Engineer: The target is a toxin from Rhodobacterales, possibly a single domain of it: MKELVIAPRADADLIGIYDYTSDTWGLDQADKYLDELHGRISGLVTGATVSRSAEEVGPGLRRALAGQHVVFFREDAETVKVVRVLHQRMDLGR

The starting minibinder is: MEEEIKEALEEILRSPEMKEIAKEGGLSEDDFERFIREKREVYAEEVREVAKSGDPKRIERRLRFARAHPQYMLRVFIENVKLRQ

Predicted complex (target, then binder):
Amino acid sequence: MKELVIAPRADADLIGIYDYTSDTWGLDQADKYLDELHGRISGLVTGATVSRSAEEVGPGLRRALAGQHVVFFREDAETVKVVRVLHQRMDLGR
Amino acid sequence: MEEEIKEALEEILRSPEMKEIAKEGGLSEDDFERFIREKREVYAEEVREVAKSGDPKRIERRLRFARAHPQYMLRVFIENVKLRQ
Repeated sequence: MKELVIAPRADADLIGIYDYTSDTWGLDQADKYLDELHGRISGLVTGATVSRSAEEVGPGLRRALAGQHVVFFREDAETVKVVRVLHQRMDLGR
Repeated sequence: MEEEIKEALEEILRSPEMKEIAKEGGLSEDDFERFIREKREVYAEEVREVAKSGDPKRIERRLRFARAHPQYMLRVFIENVKLRQ
């Protein structure tokens, strides 16, 4: 299995998502959604989360759906590095 | 206010739940302390900003987030440590 690294900017993205979700739907829903995002991110290493190329957005970049967001990551032989978590309406590849 | 938020965060990071995760993962005490130190540093800027806001709602959100996200990150940290052994 590969190491999973969540970059500081992706951590900041997750915090912002939690803030927005809690403001909109309350803390319980924010907790549930955060757990969903965590599961999809972990699935990048286990193989449970289907991903595809995002080369058009940046060299070596990949993307995967996570709830209403898109997880952008890079992957080499040893590591999966999550670089951003952005709302799917802001997904530049669409 | 800032010191109170720091103490609450420390208590959450060292909660029985966090210690159970570390124990189940076979994480050494040194590695657990390193994880805690790293998370304290990561959260330092946010604690300052949240304290400066004075908004109880933002404080509650941040502490609530700290109960969930660090647990996940600790599990990730444990798996990464295992891969390096």

Analyst: All structures and effects on binding here are computed predictions, not measurements.

Engineer: With the starting design as the current lead, does the binder substitution N80H make binding stronger or weaker?

Analyst: Much weaker, in the prediction. N80, on the binder's fourth helix, lies against target E3 and hydrogen bonds to the backbone of target L4, in a strand. Histidine bonds to E3 instead, and binder L83 loses its contact with target K2. The asparagine amide probably holds this end of the helix against the strand in a way the ring cannot.

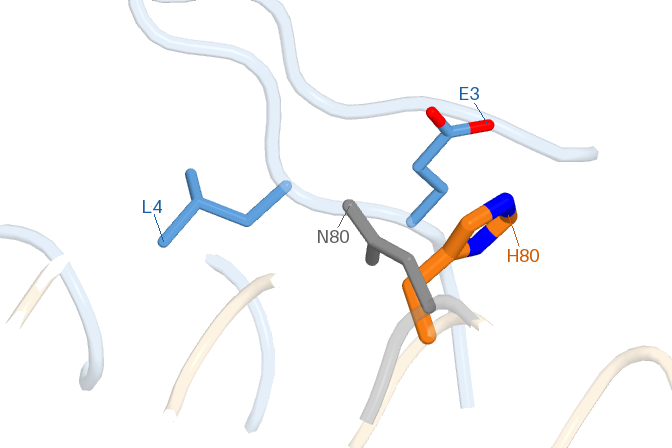
N80H beside target E3 and L4, with the old side chain gray, the new one orange and target residues blue. Only one of the repeated predictions is pictured each time, with dashes for its possible hydrogen bonds; a bond that most other predictions lack is treated as absent in the text.

Engineer: Is the effect of H69Y on affinity positive, negative or null?

Analyst: The predicted effect is strongly negative. Binder H69, also on helix 4, hydrogen bonds to both D11 and H38 of the target. Tyrosine keeps the bond to D11 and reaches target L14 and L34, but only rests against H38. The added nonpolar contact apparently cannot make up for breaking that polar bridge or accommodating a larger ring.

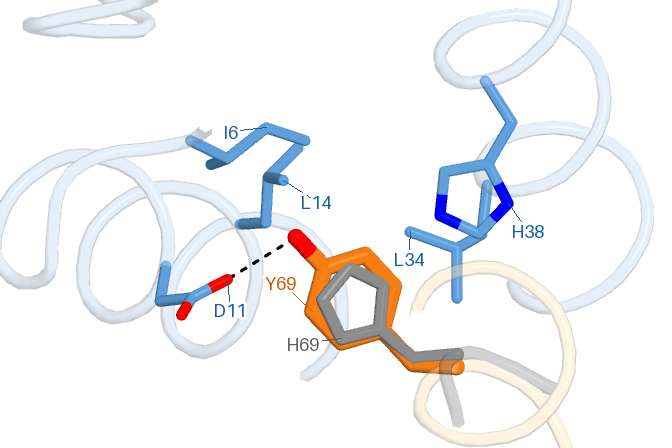
H69Y among target I6, D11, L14, L34 and H38.

Engineer: Does H69R make the binder stick better?

Analyst: No, modelled binding is far worse. Arginine forms a salt bridge with target D11 and still touches target H38, but no longer hydrogen bonds to it. Tyrosine loses the same bond, which suggests that fitting between the two partners matters more than matching the charge of one.

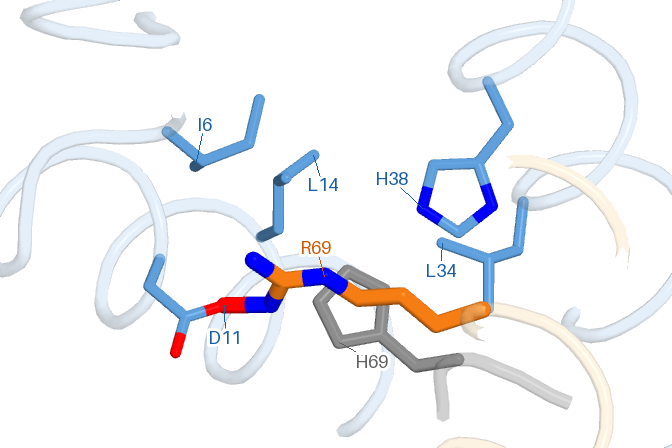
H69R with target D11, H38 and nearby nonpolar residues.

Engineer: Is F65N likely to strengthen binding?

Analyst: No, it is predicted to weaken it. F65, on binder helix 4, sits in a hydrophobic patch made of target I15, Y18 and L34. Asparagine leaves that patch to hydrogen bond with target D19 and S22. The binder shifts, and its R61 loses a salt bridge to D19. Polar groups already bond well to water, so the new bonds may be a poor trade for covering the patch.

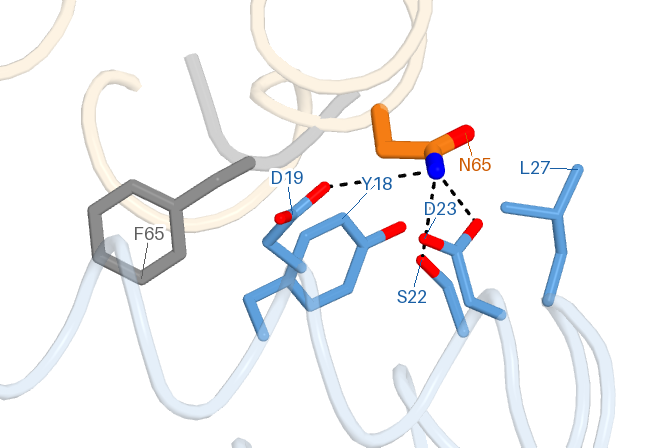
F65N near target Y18, D19 and S22, with the old binder laid onto the new pose.

Engineer: Does Y72L/V76L give better affinity than the current lead has?

Analyst: No, far poorer predicted affinity. On binder helix 4, Y72 leans on target H38 and hydrogen bonds to its backbone and to target S42, while V76 touches target L4. The mutant cannot be placed reliably on the target, so its contacts are unknown, and neither substitution can be blamed alone.

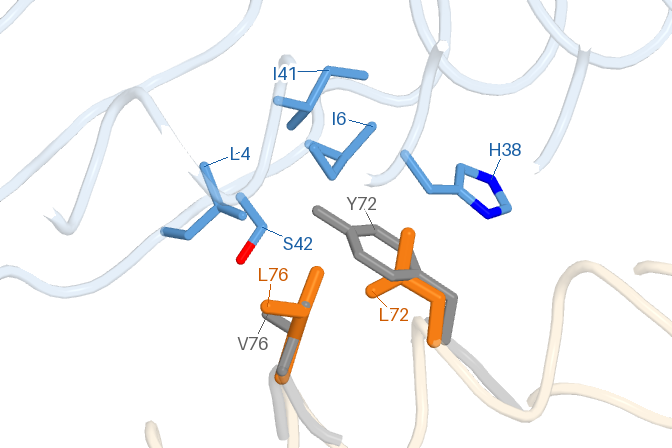
Y72L/V76L with target L4, I6, H38, I41 and S42.

Engineer: Would the N80Q mutant outcompete the current lead for the target?

Analyst: No, it is expected to lose. Glutamine keeps both the contact with target E3 and the bond to the target L4 backbone. Yet binder L83 again loses target K2, as it does with N80H. An amide alone seems insufficient, and the extra methylene may nudge the end of the helix out of place.

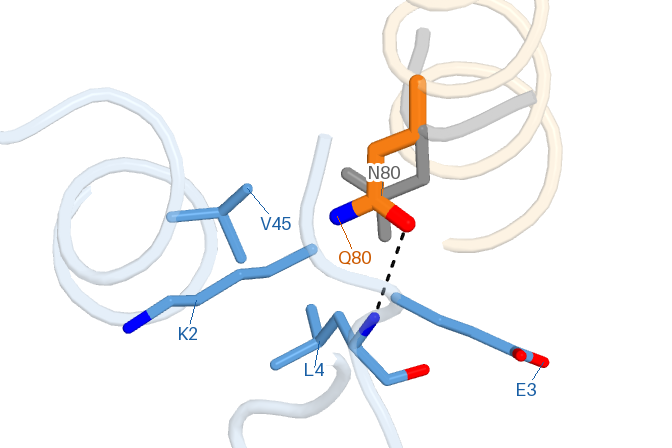
N80Q near target K2, E3 and L4, with the old binder laid onto the new pose.

Engineer: Which word fits the binding of H69Q/Y72H, stronger or weaker?

Analyst: Weaker, as modelled. Glutamine at binder position 69 preserves the hydrogen bonds to target D11 and H38. Histidine at 72 still touches H38, but gives up the bonds to the H38 backbone and target S42 for one to target D35. The contacts change more at 72, though this pair does not reveal which substitution carries the cost.

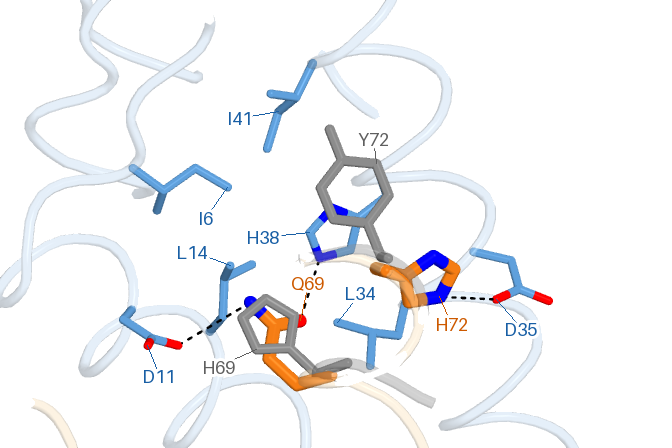
H69Q/Y72H with target D11, D35, H38 and their neighbours.

Engineer: Is the effect of D30E/K39R positive, negative or null?

Analyst: Positive for predicted affinity, and this mutant becomes the current lead. Both positions are on binder helix 3. Position 30 has no lasting contact with the target before or after. K39 only grazes target D11, whereas arginine forms a salt bridge with it, and binder V42 now rests against D11 too. Those contacts could explain the gain, but the substitutions come together, so neither gets sole credit.

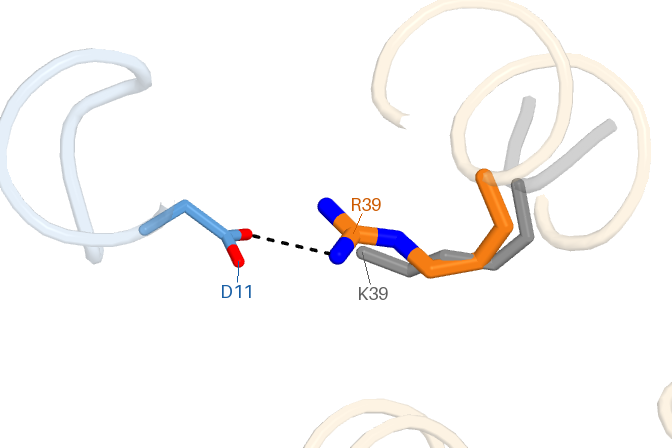
K39R beside target D11.

Engineer: On that background, does M73W make the binder hold on better?

Analyst: No, computed binding is much worse. M73, on binder helix 4, nestles against I6 in the target's strand. Tryptophan spreads across target L4, V5 and I6, while binder Y43 loses contact with target I15. A large, rigid ring may disturb the fit where flexible methionine can adapt.

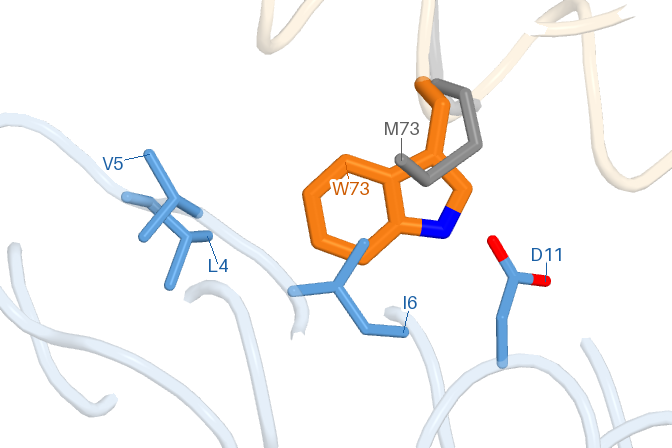
M73W with target L4, V5, I6 and D11.

Engineer: Is a smaller ring, M73H, likely to strengthen binding?

Analyst: No, the prediction is a large loss. Histidine still touches target I6 and adds a hydrogen bond to target D11, but binder Y43 again parts from target I15. Since both rings fare badly, the position seems to prefer a flexible, nonpolar chain.

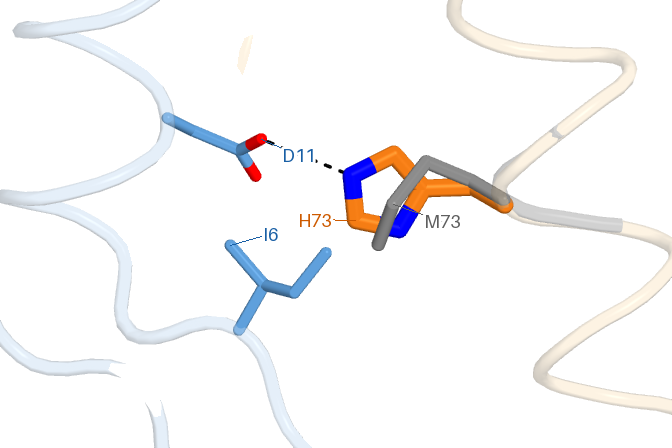
M73H beside target I6 and D11.

Engineer: Does V42N improve on the affinity of the current lead?

Analyst: No, its predicted affinity is poorer. V42, on binder helix 3, sits against target D11, and asparagine hardly makes contact there. Even next to a charged residue, valine's shape may be more useful than a polar group with no steady partner.

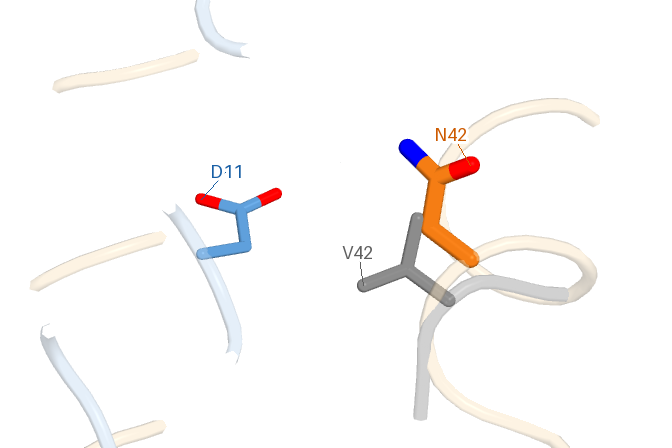
V42N beside target D11.

Engineer: Would P70S outcompete the current lead?

Analyst: Yes, by a wide predicted margin, so it is carried forward. Neither proline nor serine at this helix 4 position has a steady contact with the target. Elsewhere, binder Y43 and R61 lose packing against target I15 and D19 respectively, so the contacts do not explain the gain. Proline lacks a backbone amide hydrogen and can distort a helix. Replacing it may relax the stretch that presents binder H69, Y72 and M73.

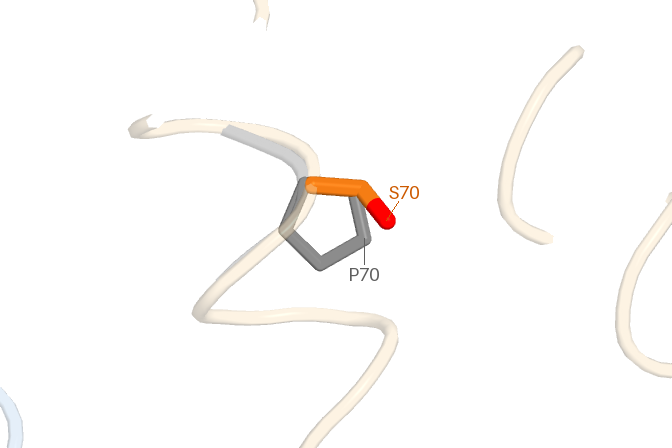
P70S, with no target residue close enough to be drawn.

Engineer: Is binding stronger or weaker with R62F?

Analyst: Stronger in the prediction, making this the current lead. R62, on binder helix 4, touches target I15 and forms a salt bridge with target D19. Phenylalanine gives up the bridge and stays against I15, while binder R64 gains contact with target Y18. The ring plausibly suits nonpolar I15 better, and D19 still has binder R61 as a partner.

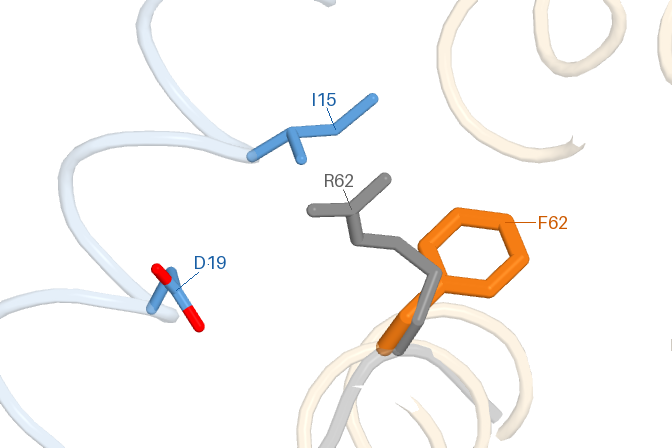
R62F with target I15 and D19.

Engineer: Does Y72F have a positive, negative or null effect?

Analyst: Null, or nearly so, for computed affinity, and the lead keeps Y72. Removing the hydroxyl removes the hydrogen bonds to target S42 and the target H38 backbone, but the ring remains against H38. This suggests that the ring supplies most of what the position contributes.

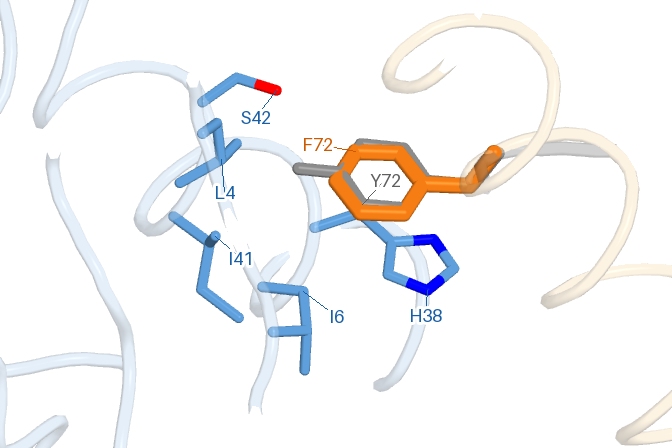
Y72F among target L4, I6, H38, I41 and S42.

Engineer: Does R61N make the binder stick better?

Analyst: No, modelled binding stays roughly where it is, and R61 is retained. This helix 4 arginine forms salt bridges with target D19 and D23. Asparagine replaces them with hydrogen bonds to target D19, S22 and D23, and touches target Y18. A neutral polar side chain appears to serve this acidic patch about as well as a positive one.

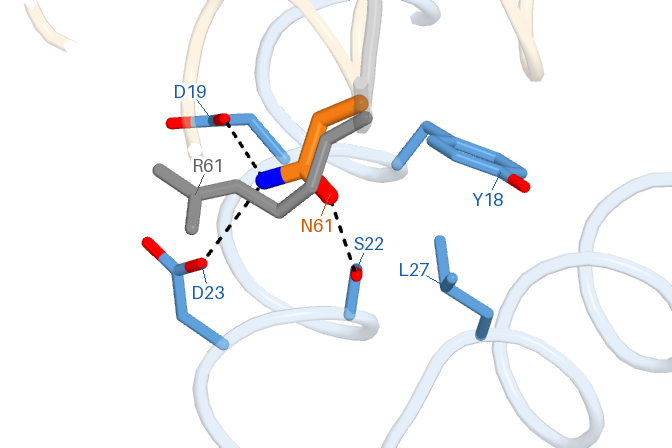
R61N with target Y18, D19, S22, D23 and L27.

Engineer: Is R39K/F65E likely to strengthen binding?

Analyst: No, it is expected to weaken it. Lysine at binder position 39 keeps the salt bridge with target D11. Glutamate at 65 still meets target I15 and Y18, but loses the ring's contacts with target L14 and L34. A charge in that hydrophobic patch is a plausible cause and would agree with F65N, although this mutant does not separate the two substitutions.

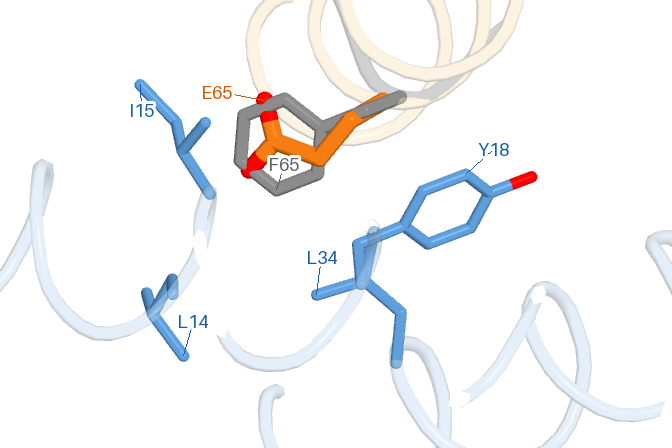
F65E among target L14, I15, Y18 and L34.

Engineer: Does R39E give better affinity than the current lead has?

Analyst: No, predicted affinity is about equal, so R39 stays. Glutamate loses the salt bridge to target D11 and makes no lasting contact in its place. The bridge therefore looks dispensable in this background, which is a further reason not to attribute the D30E/K39R gain to it alone.

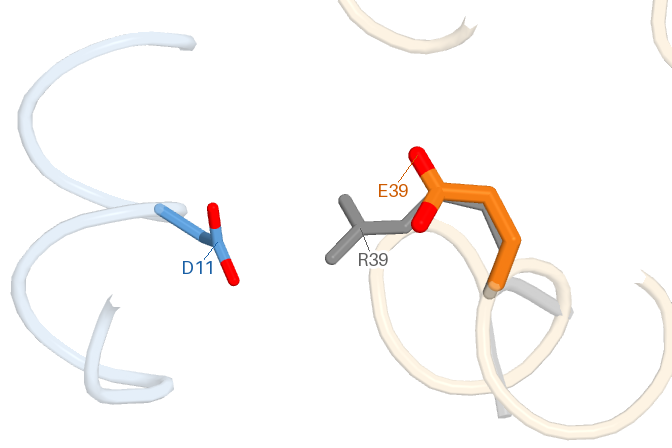
R39E near target D11.

Engineer: Would A44E/Y72F outcompete the current lead?

Analyst: Plausibly not, as the predictions have them evenly matched, and the lead is unchanged. Position 44, on binder helix 3, does not steadily engage the target as either alanine or glutamate. F72 again stays against target H38 without the tyrosine's hydrogen bonds. Since Y72F alone is about neutral, A44E seems to matter little.

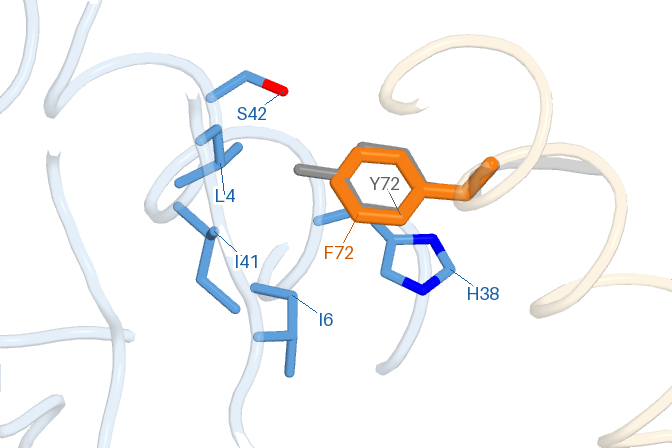
Y72F, from the A44E/Y72F mutant, with target H38, S42 and their neighbours.

Engineer: Which design ranks best overall?

Analyst: The one carrying D30E/K39R/R62F/P70S, which is predicted to bind far better than the start and has a confidently modelled interface. Its sequence is: MEEEIKEALEEILRSPEMKEIAKEGGLSEEDFERFIRERREVYAEEVREVAKSGDPKRIERFLRFARAHSQYMLRVFIENVKLRQ

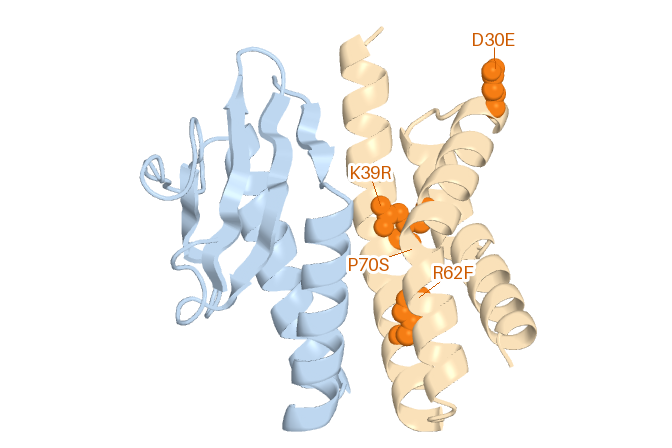
The whole final complex, with the target pale blue, the binder pale orange and side chains that differ from the start as orange spheres.

Engineer: What does this target want from a binder?

Analyst: The predictions favor an interface carried mainly by binder helix 4, with serine rather than proline at 70. They favor phenylalanine at 65 over target L14, I15, Y18 and L34, and another at 62 beside I15. Histidine at 69 bridges target D11 and H38, and either tyrosine or phenylalanine at 72 lies against H38. Along the target's strand, flexible M73 meets I6, V76 meets L4, and the short amide of N80 bonds to the L4 backbone. On binder helix 3, valine is preferred to asparagine at 42.

Charge looks more negotiable, since binder position 61 accepts asparagine and 39 tolerates a reversal. Binder R64 pairs with target D28 and D31, and binder R84 with target E3, but no mutant tests them.

The predictions disfavor polar replacements at 65, tyrosine or arginine at 69, rings at 73 and larger side chains at 80. Several of those make new contacts and still rank lower, so the shape of the fit appears to count for more than extra contact.